The target was Tripartite motif containing 2, from Boreoeutheria.

Target sequence, possibly a single domain: SKKKGLSAEEKRTRMMEIFFETKDVFQLKDMEKIAPKEKGITAMSVKDVLQSLVDDGMVDCERIGTSNYYWAFPSKALHVRKRKVEVLESQLSEGNQKYANLQKNIEKAKIGRHETVKQIK

Starting nanobody, numbered sequentially along the chain: QVQLQESGGGLVQAGGSLRLSCTASGRSLSDYSMGWFRQAPGKDREFVAAIFGSRGFTDNAGSVKGRFTISRDNAKNTVYLQMNSLKPEDTAVYYCAAGEGGPPRRPEEADYWGQGTQVTVSS

Folding the sequences together gives this model.
């Protein structure tokens, strides 16, 4: 008979629990040992589940030397980084708007100088 | 939360060595991935080295590979940067950094910074 395994989404959730609970950095081979033991995720599916989390931006992956390393920023740290990006983007938008307003004021000053030249008589 | 204090900077001749220390207070270093960055005048901060993971994985920037070694002593709550074969282009303010996730290999990945220590390498 066929045994029903974990759904893809259940595997993804349980893998995130590993990152969340340990707050550590893993190589693929580490996750292939831990995920079956701790969360019931079959070793054969670990690579694909992990890659899906990387693709969705939930897990970071970086090649360092000859190895790939995987981690998830703790929810607080990830939120802080996203908040920093949002703040910087907002500051840039405000700066662009101030720049546009200054350009507009410069154009008004140029028009006023033309009219001032007419008025110097 | 965590406060980082660098020490060990100074003036050294080319070819010489220095060992920088970064002592953390407030929190254990084992809670963080740690790194060293440096900033020469007029330049952006650049990555030097990181130590990360409970097993102490390391990474070095290509420009310092083979010359600089990052290490840590969790009992002293301290990260070290051993700098050998120093060159004038290593002259910079060196900053200790801590990240709450993976290694802080870019400045935006660091959540906490020390105040820096000056290293000057004379030719």
């Amino acid at each position: 008979s066929k045994k029903k395994g974990l759904s893809a989404e259940e595997k993804r959730t349980r893998m995130m629990e590993i990152f969340f609970e340990t707050k550590d950095v893993f190589q693929l081979k580490d996750m292939e040992k831990i995920a079956p033991k701790e969360k019931g995720i079959t070793a054969m599916s670990v690579k694909d589940v992990l890659q899906s989390l990387v693709d969705d931006g939930m897990v970071d992956c970086e090649r360092i030397g000859t190895s790939n390393y995987y981690w998830a920023f703790p929810s607080k740290a990830l939120h802080v980084r996203k908040r920093k990006v949002e703040v910087l983007e907002s500051q840039l938008s405000e700066g662009n708007q101030k720049y546009a307003n200054l350009q507009k004021n410069i154009e008004k000053a140029k028009i006023g100088r033309h009219e001032t030249v007419k008025q110097i008589k | 939360q965590v406060q980082l204090q660098e020490s060990g900077g100074g003036l050294v001749q080319a070819g010489g060595s220095l060992r920088l220390s970064c002592t953390a207070s407030g929190r254990s270093l084992s809670d963080y991935s740690m790194g060293w960055f440096r900033q020469a005048p007029g330049k952006d901060r650049e990555f030097v080295a990181a130590i990360f993971g409970s097993r102490g994985f390391t990474d070095n920037a290509g420009s310092v590979k083979g010359r600089f070694t990052i290490s840590r002593d969790n009992a002293k709550n301290t990260v070290y940067l051993q700098m050998n074969s120093l060159k004038p282009e290593d002259t910079a303010v060196y900053y200790c950094a801590a990240g709450e996730g993976g290694p802080p290999r870019r400045p935006e990945e660091a959540d906490y910074w020390g105040q820096g220590t000056q290293v000057t390498v004379s030719s």

Every structure and binding outcome here was predicted, and nothing was measured.

The first variant changed the binder's phenylalanine 57 to tyrosine, glutamate 109 to tyrosine and alanine 110 to isoleucine, and it was expected to be a stronger binder. In CDR2, Tyr57 kept the ring's contacts with target Gln27 and Tyr69, reached Phe26, and added hydrogen bonds to Asp30 and the Gln27 backbone. In CDR3, Glu109 had sat near the target's similarly negative Glu62, whereas Tyr109 lay against target Lys76 and His79. The backbone of Ile110 formed a hydrogen bond with target Arg83.

Elsewhere, binder Arg55 gained a salt bridge to target Asp24, while binder Arg106 lost its bridge to target Glu62. New hydrogen bonds and reduced repulsion may both have helped, though their shares could not be separated. All three changes were carried forward as the baseline.

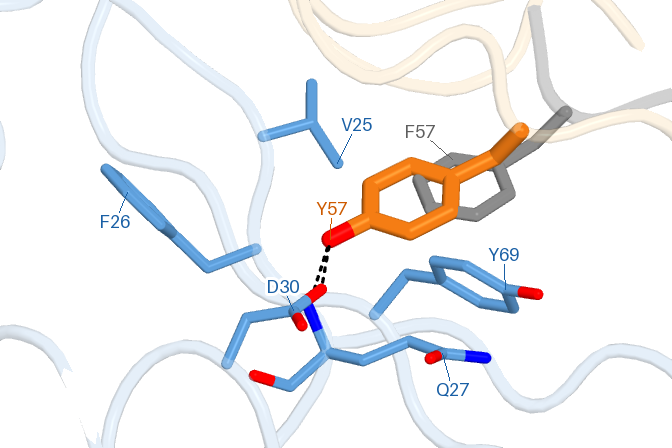
Phenylalanine 57 to tyrosine beside target Phe26, Gln27, Asp30 and Tyr69, with the old side chain gray, the new one orange and the target's residues blue. In every panel, a dashed line is a polar contact in that particular model; the description keeps to bonds found in a majority of the models.

Changing phenylalanine 52 to methionine, tyrosine 57 to leucine and aspartate 111 to threonine had a strongly negative predicted effect. Binder Phe52 had touched target Val25, Ile64 and Tyr69, but methionine reached only Val25. Leu57 retained only target Tyr69, and Thr111 gave up the aspartate's hydrogen bond to target His79 and salt bridge to Arg83. Both loops lost contacts, so no single change could be blamed.

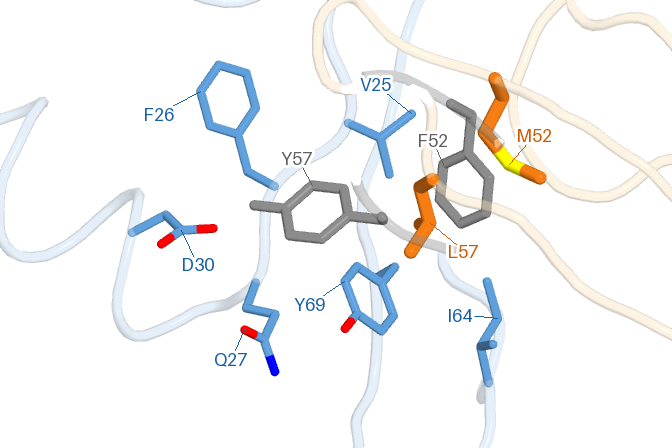
Tyrosine 57 to leucine and phenylalanine 52 to methionine, with target Val25, Ile64 and Tyr69.

Tyrosine 57 to arginine, on its own, scored far below the baseline. The binder could not be placed reliably, leaving no new contacts to interpret. Arginine might in principle pair with target Asp30, but a flexible, charged chain was apparently no substitute for the tyrosine ring and hydroxyl.

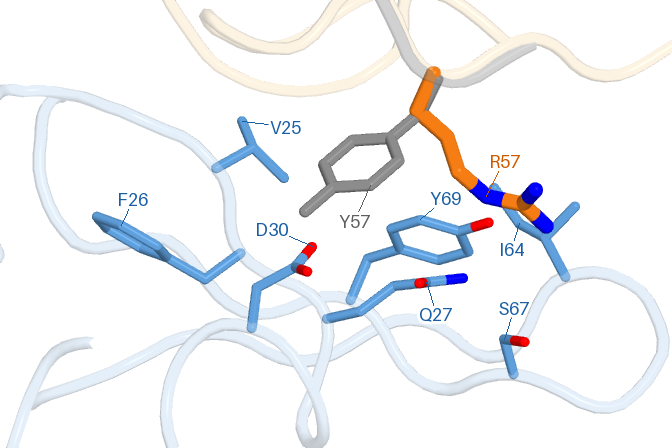
Tyrosine 57 to arginine, overlaid on the baseline pose, near target Gln27, Asp30 and Tyr69.

Tyrosine 57 to serine was expected to reduce affinity sharply. Serine still touched target Tyr69 but lost Phe26, Gln27 and Asp30. It too carries a hydroxyl, which suggested that the ring was needed to fill the space and hold that group within reach of its partners.

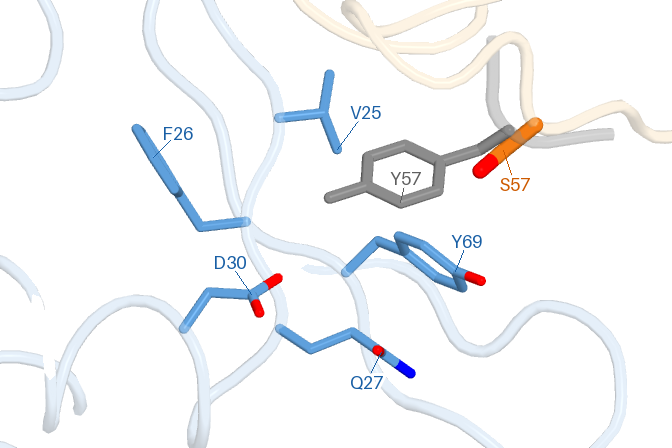
Tyrosine 57 to serine among target Phe26, Gln27, Asp30 and Tyr69.

The next variant combined tyrosine 57 to phenylalanine, proline 103 to tryptophan and tyrosine 109 to leucine, and was expected to be a much weaker binder. No dependable arrangement of the complex emerged. The missing hydroxyl at 57, extra bulk where Pro103 had met target Ile64 and Trp71, and the lost ring at 109 were all possible causes.

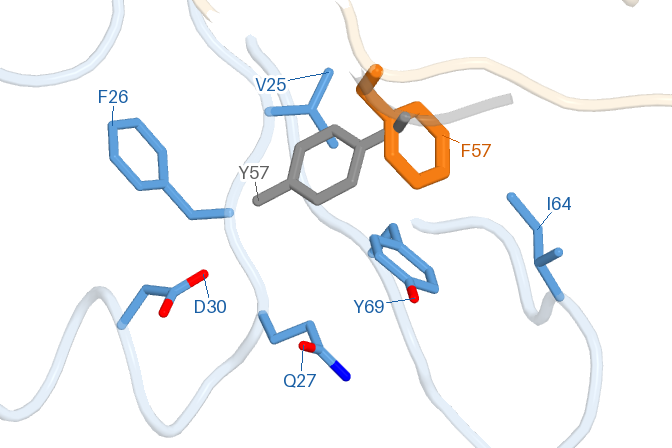
Tyrosine 57 to phenylalanine, with target Gln27, Asp30 and Tyr69.

For glycine 101 to aspartate, the predicted effect was negative. The glycine had only grazed target Val25, Trp71, Phe73 and Pro74. Aspartate reached target Ser75, but binder Glu100 lost contact with target Pro74, and binder Tyr57 with target Phe26. This largely nonpolar patch probably accommodated a charged side chain poorly.

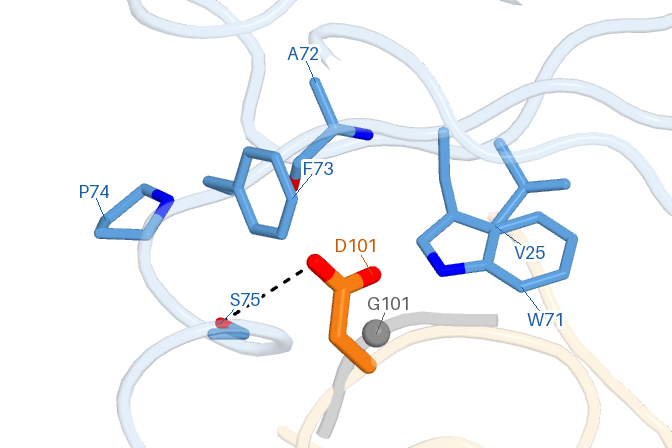
Glycine 101 to aspartate near target Trp71, Phe73, Pro74 and Ser75.

Together, tyrosine 57 to phenylalanine, glutamate 100 to arginine and proline 103 to valine scored far below the baseline. Phe57 stayed against target Gln27 and Tyr69 but made no hydrogen bonds. Arg100 left target Pro74 and merely brushed His79, while Val103 kept the proline's partners. Binder Arg55 also lost its salt bridge to target Asp24, so several losses may have added up.

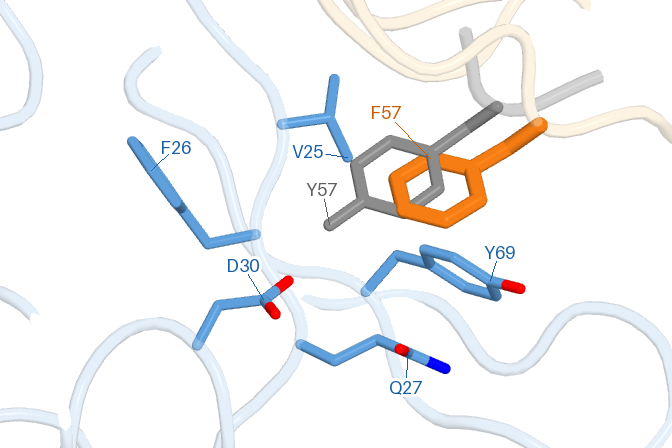
Tyrosine 57 to phenylalanine beside target Val25, Gln27, Asp30 and Tyr69.

A variant with tyrosine 57 to leucine, aspartate 59 to threonine and aspartate 111 to asparagine was expected to bind much more weakly. The binder shifted, with Leu57 holding only target Tyr69 and Thr59 losing the contact with target Ile64. Asparagine resembles aspartate in shape but lacks its charge, and Asn111 kept neither the salt bridge to target Arg83 nor the hydrogen bond to His79.

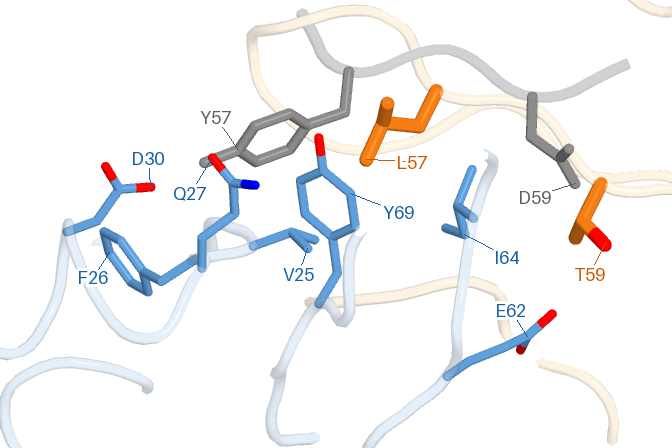
Tyrosine 57 to leucine and aspartate 59 to threonine, with target Glu62, Ile64 and Tyr69.

Glycine 99 to isoleucine was expected to enhance affinity. The glycine had made no lasting contact, whereas isoleucine rested against His79 in a target helix. Binder Asp111 gained a salt bridge to target Lys82 and binder Arg55 reached target Ile34, although binder Arg105 lost target Ile64. The branched, nonpolar side chain plausibly filled unused space beside the histidine ring. This variant became the baseline.

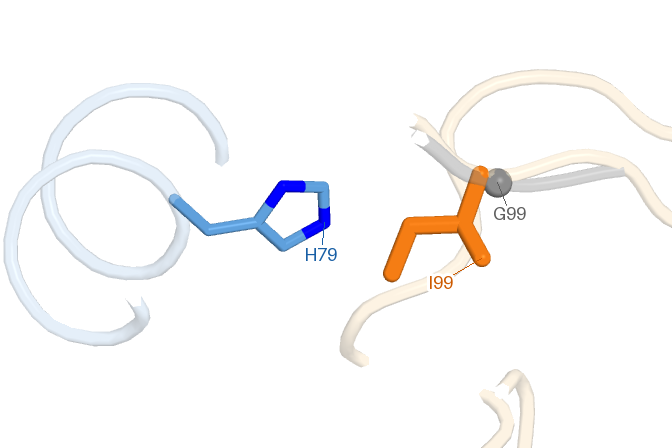
Glycine 99 to isoleucine next to target His79.

Proline 107 to alanine scored about level with the baseline. Neither residue engaged the target consistently, which may explain the tolerance. Binder Arg105 regained target Ile64 without evident benefit, and the proline was kept.

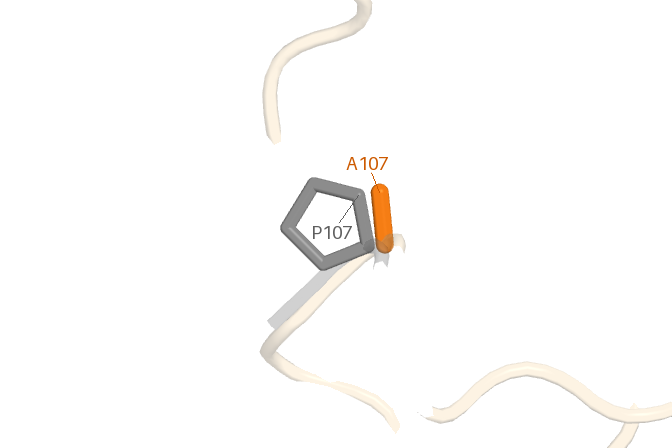
Proline 107 to alanine, with no target residue close enough to draw.

With proline 103 changed to isoleucine, the nanobody was expected to be a weaker binder. Both residues lay against target Ile64 and Trp71, so local contacts did not explain the result. Farther off, binder Tyr57 lost target Phe26 and its bond to the Gln27 backbone. Proline's rigidity may have helped seat the whole binder.

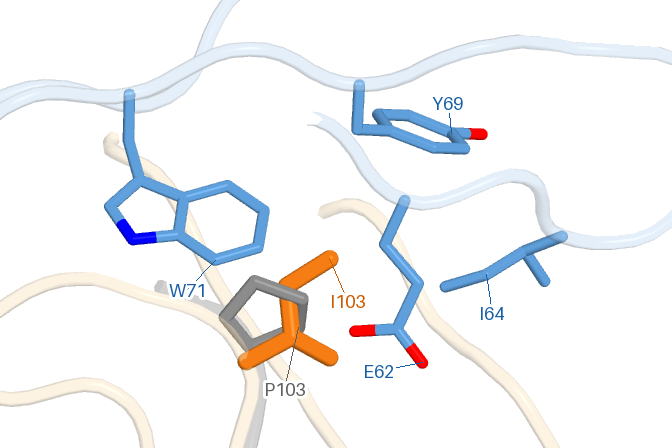
Proline 103 to isoleucine beside target Ile64 and Trp71.

The predicted effect of tyrosine 109 to tryptophan was negative. In this baseline, Tyr109 nestled against target His79 and Val80, with a backbone hydrogen bond to His79. Tryptophan met target Trp71 and Phe73 instead, and binder Tyr57 again lost target Phe26 and the Gln27 backbone bond. New salt bridges elsewhere apparently did not compensate for these losses.

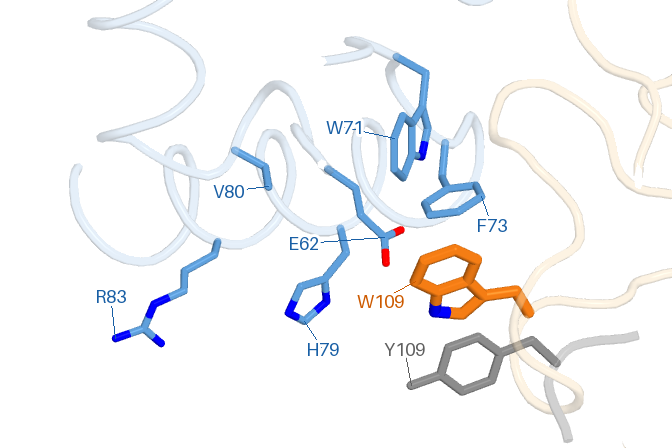
Tyrosine 109 to tryptophan among target Trp71, Phe73, His79 and Val80.

Changing glycine 53 to glutamine, tyrosine 57 to glutamine and tyrosine 109 to isoleucine was expected to reduce affinity greatly. None of the new residues made firm contact, so the packing and hydrogen bonds of both tyrosines disappeared. The binder moved, and its Ser54 traded hydrogen bonds with target Asp24 for bonds to the backbone of Thr22 and Lys23.

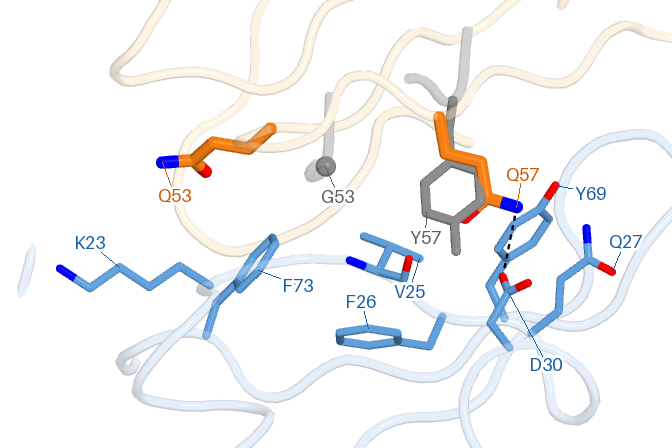
Tyrosine 57 to glutamine and glycine 53 to glutamine, with target Lys23, Val25, Asp30 and Tyr69.

Glycine 53 to arginine, tyrosine 57 to leucine and isoleucine 99 to leucine gave a variant that scored far below the baseline. Arg53 brought a positive charge up against target Lys23, a likely source of repulsion. Leu57 once more kept only target Tyr69, and Leu99 touched target Phe73 in place of His79. The binder was displaced, and its Phe52 lost target Tyr69.

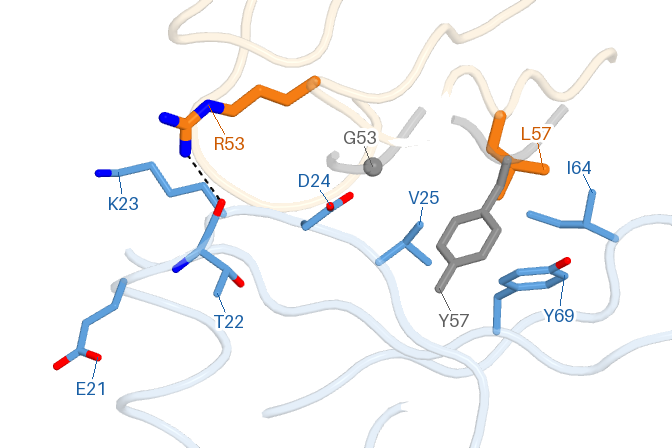
Tyrosine 57 to leucine and glycine 53 to arginine near target Lys23, Asp24 and Tyr69.

For arginine 55 to lysine, glutamate 100 to methionine and aspartate 111 to glutamate, the predicted effect was strongly negative. Lys55 formed a salt bridge with target Asp30 but lacked the contact with Ile34, and Met100 exchanged target Pro74 for Phe73. Glu111 held target Lys82 while losing His79 and Arg83. Length may therefore have mattered as well as charge, though none of these changes was tried alone.

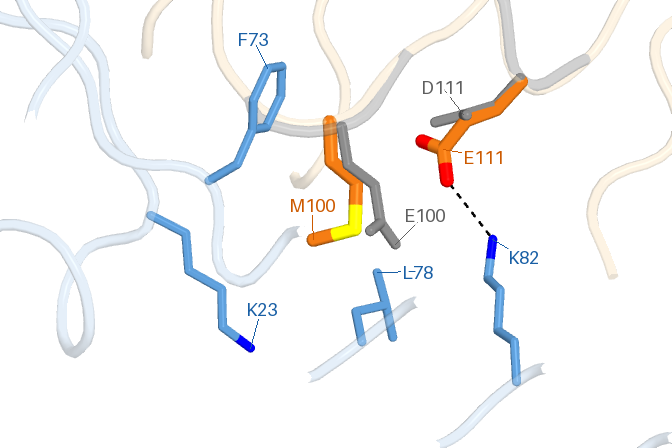
Aspartate 111 to glutamate and glutamate 100 to methionine near target Phe73 and Lys82, with the baseline binder overlaid on the new pose.

A combination of glycine 101 to alanine, glutamate 108 to phenylalanine and tyrosine 109 to phenylalanine was expected to be a far weaker binder. Ala101 gained contact with target Phe73, and position 108 still only skimmed target Arg83. Phe109 lost the tyrosine's hold on target His79 and Val80, and binder Tyr57 lost its bond to the target's Gln27 backbone. Either the missing hydroxyl or a reshaped loop could have been responsible.

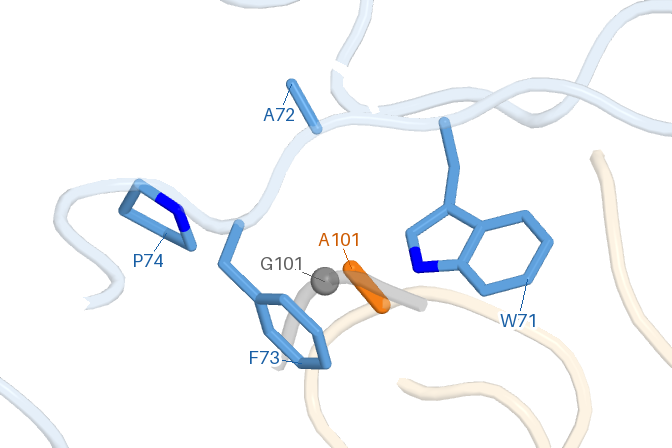
Glycine 101 to alanine beside target Trp71, Phe73 and Pro74.

Glycine 53 to lysine, tyrosine 57 to phenylalanine and isoleucine 110 to leucine together scored far below the baseline. The binder's position was too uncertain to read contacts from. Removing the Tyr57 hydroxyl and adding positive charge near target Lys23 were plausible liabilities.

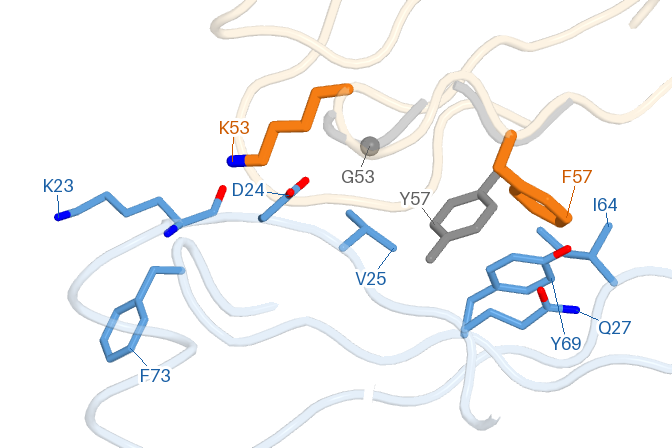
Tyrosine 57 to phenylalanine and glycine 53 to lysine, overlaid on the baseline pose, near target Lys23, Gln27 and Tyr69.

Changing glycine 53 to proline, tyrosine 57 to phenylalanine and proline 103 to valine was expected to reduce affinity steeply. Again there was no trustworthy model of the complex to explain why. Besides removing the hydroxyl, these changes may have stiffened CDR2 and loosened CDR3.

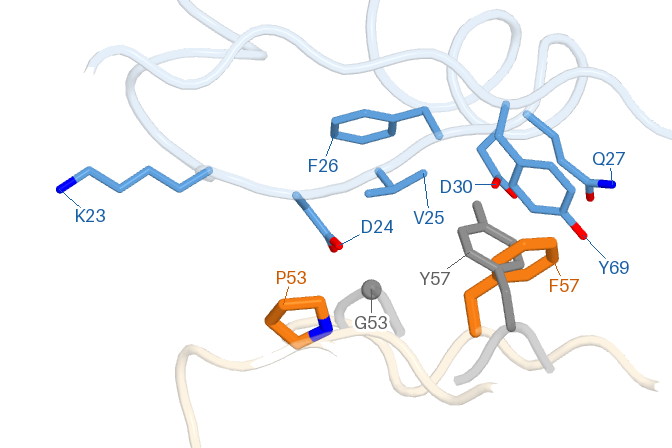
Tyrosine 57 to phenylalanine and glycine 53 to proline, with target Asp24, Val25, Asp30 and Tyr69.

The best design overall carried phenylalanine 57 to tyrosine, glycine 99 to isoleucine, glutamate 109 to tyrosine and alanine 110 to isoleucine. It was expected to be a much stronger binder than the starting nanobody, with moderate confidence in its modelled interface.

Final sequence: QVQLQESGGGLVQAGGSLRLSCTASGRSLSDYSMGWFRQAPGKDREFVAAIFGSRGYTDNAGSVKGRFTISRDNAKNTVYLQMNSLKPEDTAVYYCAAIEGGPPRRPEYIDYWGQGTQVTVSS

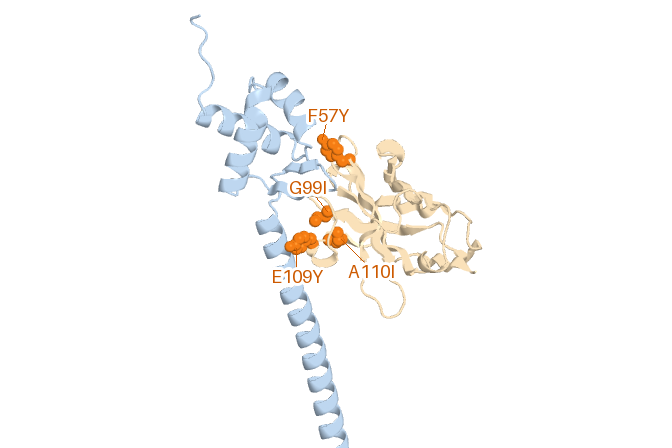
The whole final complex, with the target pale blue, the binder pale orange and the side chains that differ from the start as orange spheres.

Against this target, the predictions most clearly favored tyrosine at binder position 57, offering a ring for target Phe26, Gln27 and Tyr69 and hydrogen bonds for Asp30 and the Gln27 backbone. Every variant that replaced it scored far lower, although only arginine and serine were tried alone. Around it, the favored CDR2 had aromatic Phe52 on target Val25, Ile64 and Tyr69, small polar Ser54 at target Asp24, and long Arg55 against target Asp30 and Ile34.

In CDR3, the predictions favored gripping the target helix from His79 to Arg83 with nonpolar Ile99, aromatic Tyr109, the backbone of Ile110 and short, acidic Asp111. Binder Pro103 covered target Ile64 and Trp71, and binder Arg105 paired with target Glu62. Single changes argued against aspartate at 101, isoleucine at 103 and tryptophan at 109. Combined changes argued, more tentatively, against replacing binder Gly53 or Asp111, and against placing like charges beside target Lys23 or Glu62.